# Mutating an antibody Fv against a Beijerinckiaceae aldehyde dehydrogenase

The Fv covers a tyrosine-rich loop on the target, an aldehyde dehydrogenase from Beijerinckiaceae (possibly a single domain), along with a charged helix and neighbouring strands.

Target sequence: MAEKRVVDEGNQDDMGRILGYYVYADTEIWFEDDKVSRKDGPAVITPDGVERYYVNGKEITVEVRDFFAEHRWNPKKALSTPEKVAAFQEKFCK

Starting Fv: VH: QVQLQESGAEVMKPGASVKISCKATGYTFTDLIMEWMKQRPGGGLEYIGEILTSLGVAYYNEKFKGKATFTADTSSNTAYMQLSSLTSEDSAVYYCARRYRRDRYWGQGTTLTVSS VL: DIELTQSPATLSVTPGDSVSLSCRASQSVGKSLHWYQQKSHEPPRLLIKYTSKLASGIPSRFSGSGSGTDFTLSINSVETEDFGMYFCGQTLRFPITFGGGTKLEIK

Computed backbone of the complex, before any changes:
Amino acid sequence: MAEKRVVDEGNQDDMGRILGYYVYADTEIWFEDDKVSRKDGPAVITPDGVERYYVNGKEITVEVRDFFAEHRWNPKKALSTPEKVAAFQEKFCK
Amino acid sequence: QVQLQESGAEVMKPGASVKISCKATGYTFTDLIMEWMKQRPGGGLEYIGEILTSLGVAYYNEKFKGKATFTADTSSNTAYMQLSSLTSEDSAVYYCARRYRRDRYWGQGTTLTVSS
Amino acid sequence: DIELTQSPATLSVTPGDSVSLSCRASQSVGKSLHWYQQKSHEPPRLLIKYTSKLASGIPSRFSGSGSGTDFTLSINSVETEDFGMYFCGQTLRFPITFGGGTKLEIK
Repeated sequence: MAEKRVVDEGNQDDMGRILGYYVYADTEIWFEDDKVSRKDGPAVITPDGVERYYVNGKEITVEVRDFFAEHRWNPKKALSTPEKVAAFQEKFCK
Repeated sequence: QVQLQESGAEVMKPGASVKISCKATGYTFTDLIMEWMKQRPGGGLEYIGEILTSLGVAYYNEKFKGKATFTADTSSNTAYMQLSSLTSEDSAVYYCARRYRRDRYWGQGTTLTVSS
Repeated sequence: DIELTQSPATLSVTPGDSVSLSCRASQSVGKSLHWYQQKSHEPPRLLIKYTSKLASGIPSRFSGSGSGTDFTLSINSVETEDFGMYFCGQTLRFPITFGGGTKLEIK
């Protein structure tokens, strides 16, 4: 189960070490098994709404954006149903 | 060794546009954020914004929206900043910088002079 | 935007003196405050990251302290190579902002 952490003034340095670049306060980051990972949505959401995807510590944002385009899914609502989440997991989480 | 090489000094007329380049060596270009700063003569630093090079997504300081445009070419490890509708207020040294974890590596600076 | 105010604007010292430079933020930046040195006709150089962590290759006579809104760069026994401009910068929140600088000059 992925757990959300929010970047704040106390943890920004640590979050930057994990991601390989620091992110601003109020960035949301999901973790599973001590790695940046989320299997039902974006694993990093910036304060201005940029969505980045990670599974098992590996960023797959470009591959995911290509997958959404292939299926003609709206990126903002791509993983809004159990069926779309299952398709995402079949593609990226095995 | 990380190095950032900016394009050479520019002398431009008001109303023109200019494109400043920043070529990176010594690291994987697609894994970082490239930053852009302005420094006027005798002055402090202003942050123009940044580009997430792996995604081509740019963030601009509101003060520079409509003035600056960032792009990146991952095949040549080069980031670009275009400045449009130049005025004398745009005369400055412009720096690119690479941000990685807790480190920042600066280019040598590009001097832009805008005069009629 | 988070404003950073540096003081004093100019600090005149003799080599061997120990000095402190101040940076004050308009709102808390936690420990996400960094110090840069800039000599004439050069880009800035990172000295101190995250309030107190020395950047690679920086002599131990440089140190940083503070948190939240009040930060200090200290130079123990200033050397002739240390004269120049010093800037603070915060990275907690976009846009990144810098102080106006302190000029360290020979008395």

Every structure here is predicted, and every binding verdict is computed from it rather than measured. Numbering runs sequentially along each chain. Binder residues are marked heavy or light, and all others belong to the target. The parent sequence is the best design so far.

## The heavy loops and the light-chain flank

The first variant is heavy L55I + light F94L. The original leucine rests against target R52 and T61, and the phenylalanine against Y24. Against the parent sequence, the pair is predicted to make a poorer binder. The Fv docks differently: the isoleucine meets I29, V36, V44 and Y54, its backbone hydrogen-bonding to R52, while light L94 only grazes Q12. Lost aromatic packing may contribute.

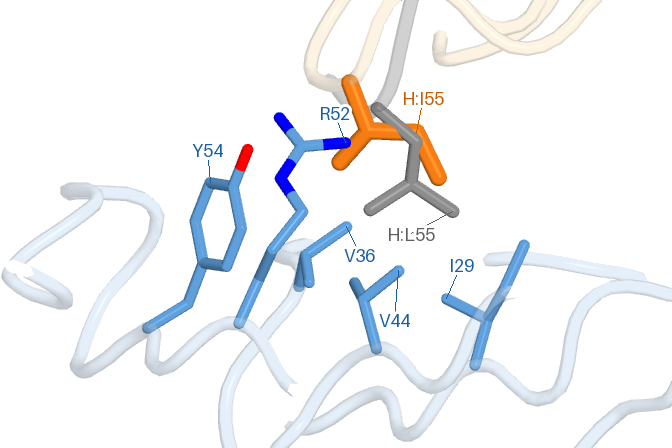
Heavy L55I with the old binder laid onto the new pose, showing the old side chain in gray, the new in orange, and target I29, V36, V44, R52 and Y54 in blue. Dashes in these pictures mark polar contacts in a single prediction; the text follows the consensus of the predictions, so the two can differ.

Heavy L55A + R99L changes that same leucine and an arginine that lies against target Y22 and hydrogen-bonds to Y24. In silico, affinity declines sharply relative to the parent sequence. No reliable pose emerges, so contacts cannot apportion the blame.

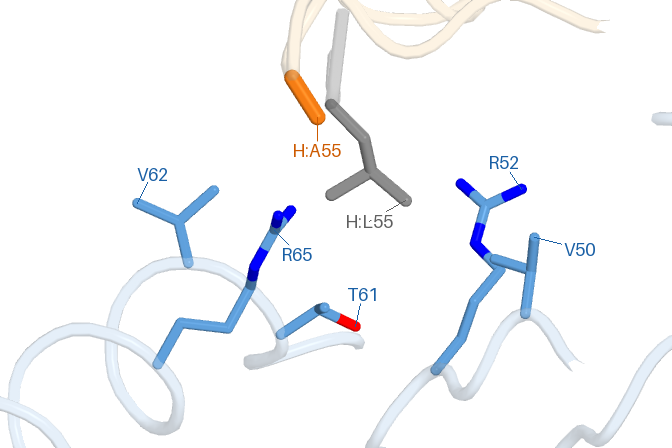
Heavy L55A laid onto the parent's pose, with target V50, R52, T61, V62 and R65.

Heavy L32N replaces a CDR-H1 leucine with no consistent target contact. Engineered into the parent sequence, it greatly loosens predicted binding. The Fv's placement becomes uncertain, perhaps through a change in loop shape.

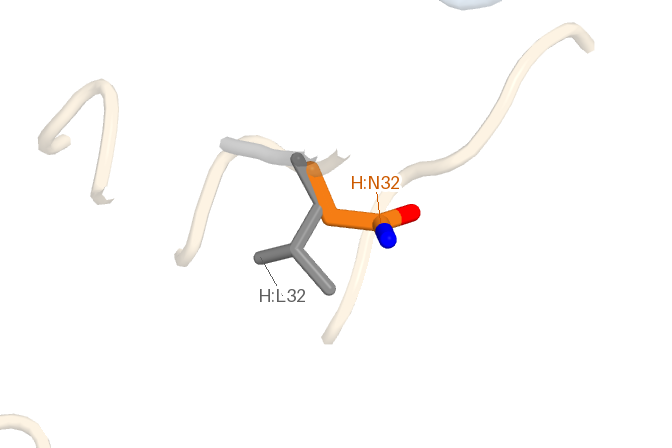
Heavy L32N laid onto the parent's pose, with no target residue close enough to draw.

In light Y50R + L92F, the outgoing tyrosine leans on target D13, while the leucine covers E9, Q12 and A25 and pairs backbones with A25. Versus the parent sequence, this variant is expected to bind far more weakly. It has no dependable pose, leaving the cause open.

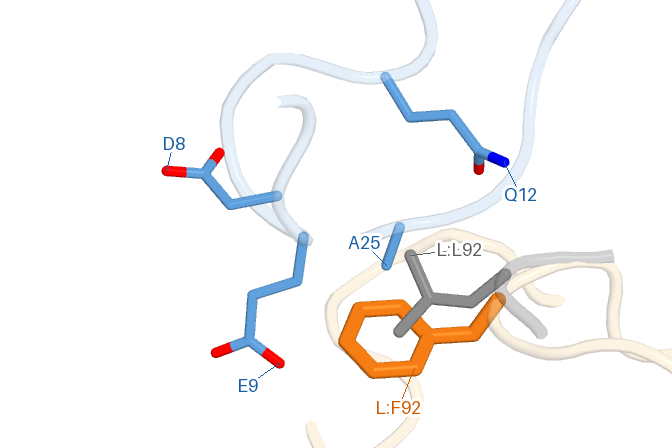
Light L92F laid onto the parent's pose, beside target D8, E9, Q12 and A25.

## Around the target's tyrosine loop

Heavy R99I changes only the arginine that engages target Y22 and Y24. With it, predicted affinity falls. Isoleucine still meets Y22 but cannot hydrogen-bond to Y24, and the position plausibly prefers a long, positively charged side chain to a branched hydrocarbon. The starting Fv remains the parent sequence.

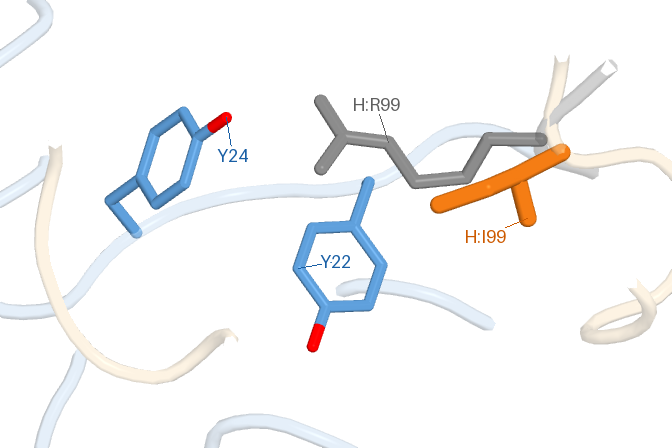
Heavy R99I with target Y22 and Y24.

Heavy I33P + Y59M replaces an isoleucine touching target Y21 and a tyrosine spanning D48 and V50. Set against the parent sequence, its modelled binding is superior, and both mutations carry forward. Proline makes no persistent contact here, and methionine keeps only D48. Contacts don't explain the gain, though proline might stiffen CDR-H1 usefully.

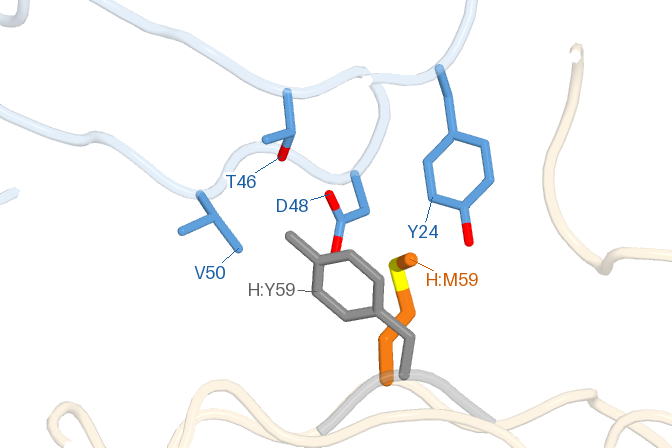
Heavy Y59M with target Y24, T46, D48 and V50.

## The light chain at target E9 and D13

Light G30Q + Y50K alters a glycine skimming target E9 and the tyrosine on D13. The pair is predicted to leave a poorer binder than the parent sequence. Glutamine settles against E9 and lysine forms a salt bridge with D13, but the pose shifts. Hydrogen bonds from heavy R99 to Y24 and light S28 to E9 disappear, as does heavy L55's contact with T61, probably outweighing the gains.

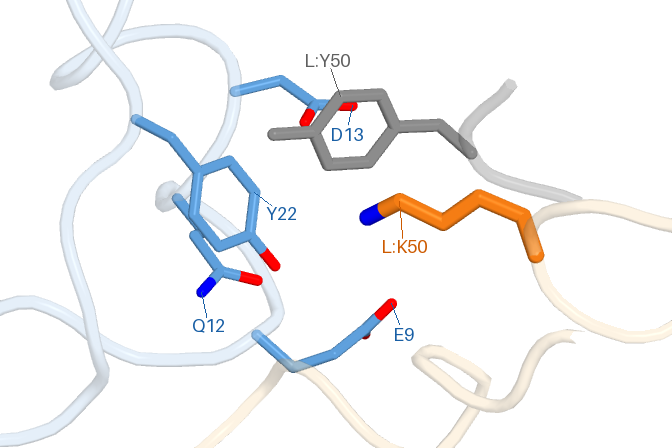
Light Y50K with target E9, Q12, D13 and Y22.

Heavy L52D + light Y50I replaces a leucine just brushing target V50 and R52, plus the same tyrosine. Computed affinity is on par with the parent sequence, which stays. Aspartate forms a salt bridge with R52, and heavy R102 and light T91 gain hydrogen bonds to Y22. However, isoleucine hardly reaches D13, and light K53 loses its bridge there. The effects may cancel.

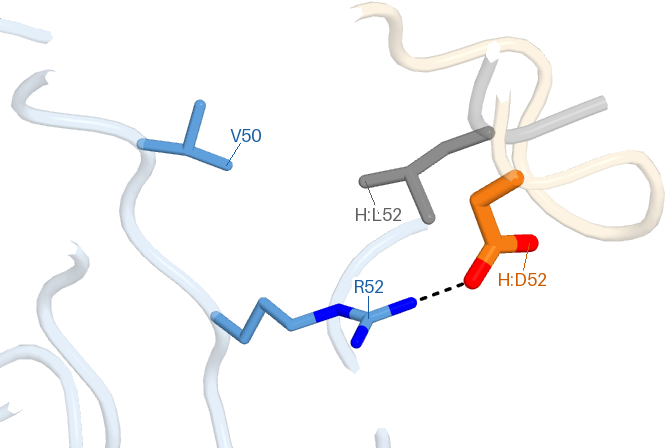
Heavy L52D with target V50 and R52.

Light S28K + L92F changes a serine hydrogen-bonded to target E9 and the leucine over E9 and A25. Built into the parent sequence, the pair roughly preserves predicted binding and is not kept. Lysine merely rests against E9, and light K53 loses its D13 bridge. Phenylalanine adds contact with D8 and Q12 while keeping the A25 backbone bond. The ring evidently can fit, which casts suspicion on light Y50R in the earlier pair.

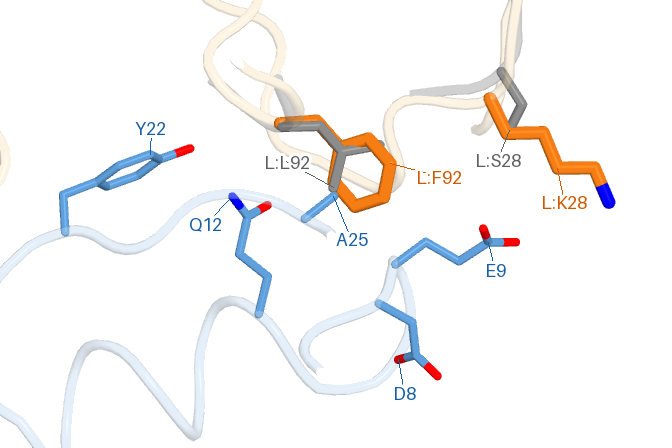
Light S28K + L92F with target D8, E9, Q12, Y22 and A25.

## CDR-H3 and neighbouring CDR-L2

Heavy R99K + Y100S swaps the arginine at target Y22 and Y24 and a tyrosine grazing G20. Versus the parent sequence, this variant is predicted to bind tighter, and it becomes the new parent. Lysine lies against Y22, which serine only skims. Like isoleucine, lysine lacks the Y24 bond, so charge and flexibility may matter more than that bond. Removing the bulky tyrosine could equally supply the gain.

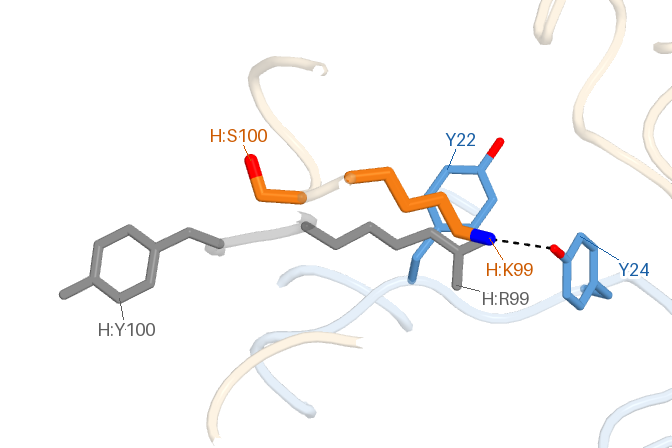
Heavy R99K + Y100S with target Y22 and Y24.

Light K53N replaces a lysine that now has no lasting target contact. With it, modelled affinity stays about where it was, and the lysine is retained. Heavy L52 gains contact with target R52, but the asparagine finds no partner, which likely explains the neutral result.

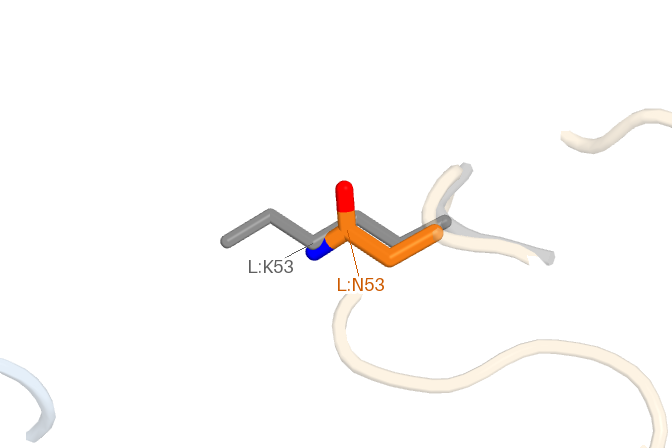
Light K53N, with no target residue near enough to draw.

## CDR-L3 along target A25 and D26

Heavy L52N + light R93N changes the leucine near target V50 and R52 and an arginine that covers A25 and forms a salt bridge with D26. Set against the parent sequence, predicted binding is far inferior. Heavy N52 scarcely reaches R52, and light N93 only brushes Y24 and A25. The lost salt bridge is the likeliest cause, though neither mutation is tested alone.

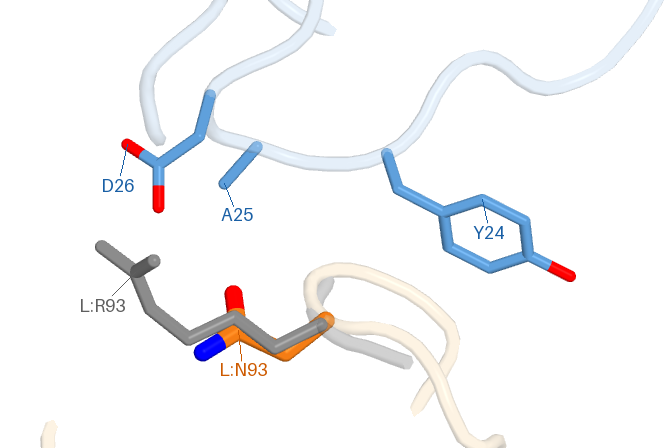
Light R93N with target Y24, A25 and D26.

Light G30R + L92M replaces the glycine beside target E9 and the leucine across E9, Q12 and A25. This is predicted to make a much poorer binder than the parent sequence. Arginine hydrogen-bonds to the E9 backbone, while methionine keeps the A25 backbone bond but loses its packing there. Contacts hardly explain so large a drop; CDR-L1 may need glycine's backbone freedom.

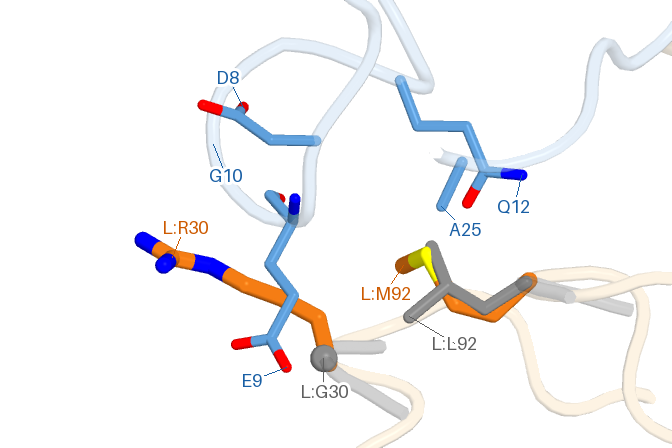
Light G30R + L92M with target D8, E9, G10, Q12 and A25.

## The heavy-chain rim and the charged helix

Heavy L32N + S54N changes the CDR-H1 leucine, still without a steady partner, and a serine grazing target V62. In silico, affinity improves over the parent sequence, and both mutations are kept. Heavy N54 hydrogen-bonds to E59, plausibly thanks to its longer reach, and heavy N32 brushes G20 and Y21. Heavy L32N alone was very damaging in the starting Fv, so it is either compensated here or suited to the changed background.

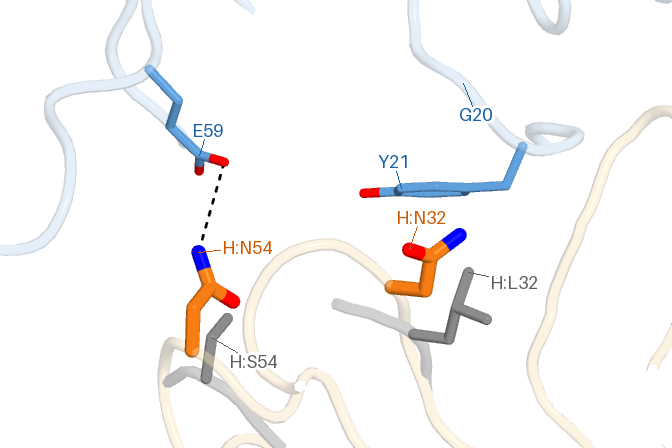
Heavy L32N + S54N with target G20, Y21 and E59.

Heavy R101Q replaces an arginine that lies along target D13, G16, R17 and Y21 and forms a salt bridge with D13. Engineered into the parent sequence, it tightens predicted binding and carries forward. Glutamine stays against G16, R17 and Y21, hydrogen-bonds to D13 and to the D13 and Y22 backbones, and pairs backbones with G20. A neutral amide probably suits this spot because it both donates and accepts hydrogen bonds without repelling R17.

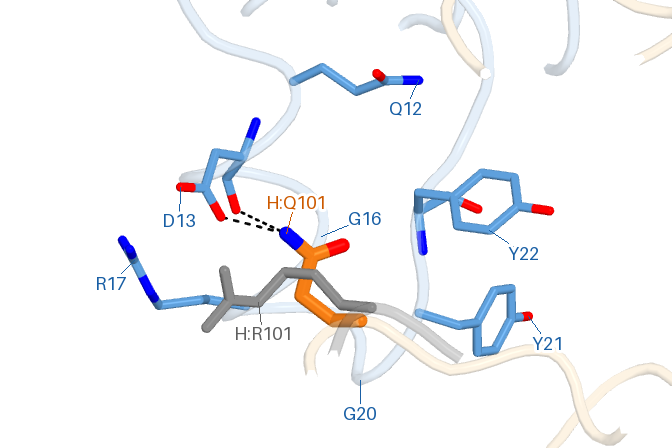
Heavy R101Q with target Q12, D13, G16, R17, G20, Y21 and Y22.

Heavy L52I reshapes a leucine in faint contact with target Y21 and V50. Versus the parent sequence, the variant is expected to bind far more weakly. No trustworthy pose is available to explain this, but branching nearer the backbone might distort CDR-H2.

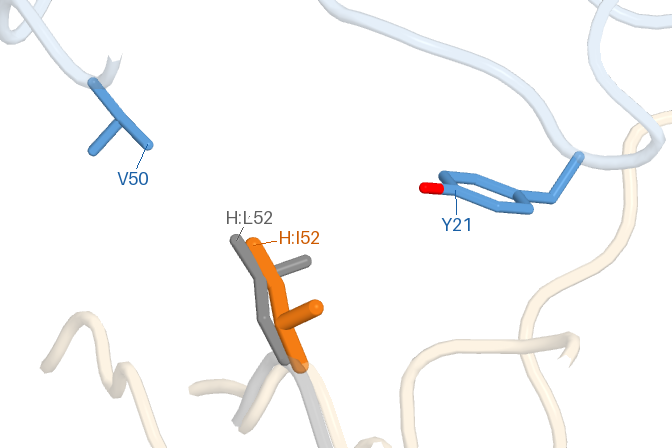
Heavy L52I laid onto the parent's pose, with target Y21 and V50.

Light Y50D + K53R changes the tyrosine against target Q12 and D13 and a lysine again bridging to D13, close to R17. With this pair, predicted affinity falls. Aspartate puts negative charge beside D13 and arginine holds no contact, so repulsion and the lost bridge probably both hurt. Heavy-chain contacts also rearrange, with heavy E35 losing its hydrogen bond to Y22.

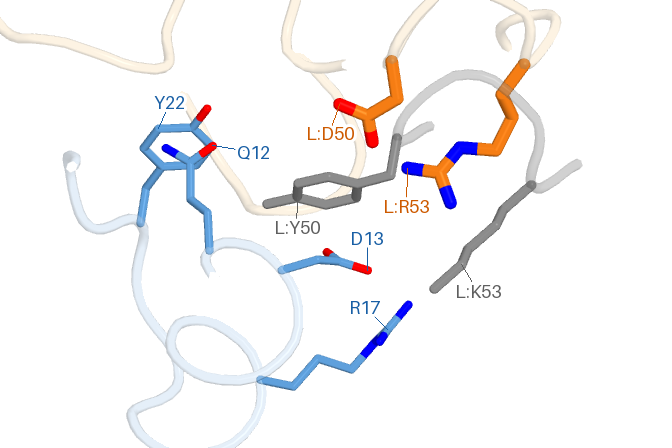
Light Y50D + K53R with target Q12, D13, R17 and Y22.

## The whole interface

The best design is heavy L32N + I33P + S54N + Y59M + R99K + Y100S + R101Q with the original light chain. It is predicted to bind far better than the start, through a confidently modelled interface.

Final Fv: VH: QVQLQESGAEVMKPGASVKISCKATGYTFTDNPMEWMKQRPGGGLEYIGEILTNLGVAMYNEKFKGKATFTADTSSNTAYMQLSSLTSEDSAVYYCARKSQRDRYWGQGTTLTVSS VL: DIELTQSPATLSVTPGDSVSLSCRASQSVGKSLHWYQQKSHEPPRLLIKYTSKLASGIPSRFSGSGSGTDFTLSINSVETEDFGMYFCGQTLRFPITFGGGTKLEIK

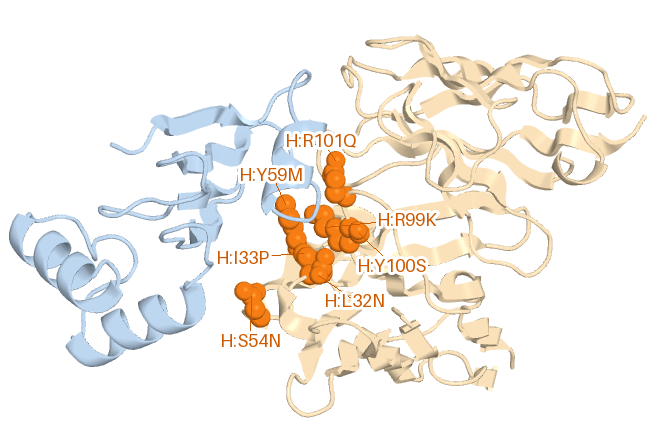
The final complex, with the target pale blue, the binder pale orange and the mutated side chains as orange spheres.

The predictions favor surrounding target Y21, Y22 and Y24 with both packing and hydrogen bonds. Heavy P33 and K99 and light T91, F94 and I96 supply the packing, while heavy E35, E50 and R104 provide polar partners. Heavy 99 appears to want a flexible cation, and heavy 101 a neutral amide between target D13 and R17. At the rim, the favored design has an amide at heavy 54 for target E59 and hydrophobic side chains at heavy 55 and 59.

On the light chain, the predictions favor keeping the small hydrogen-bonding light S28 and S32, the light Y50 ring against the helix, a hydrophobic light 92 pairing backbones with target A25, and light R93 opposite D26. They argue against branched hydrocarbons at heavy 99 and isoleucine at heavy 52. On the weaker evidence of paired mutations, they also disfavor either charge at light 50 and long side chains at light 30.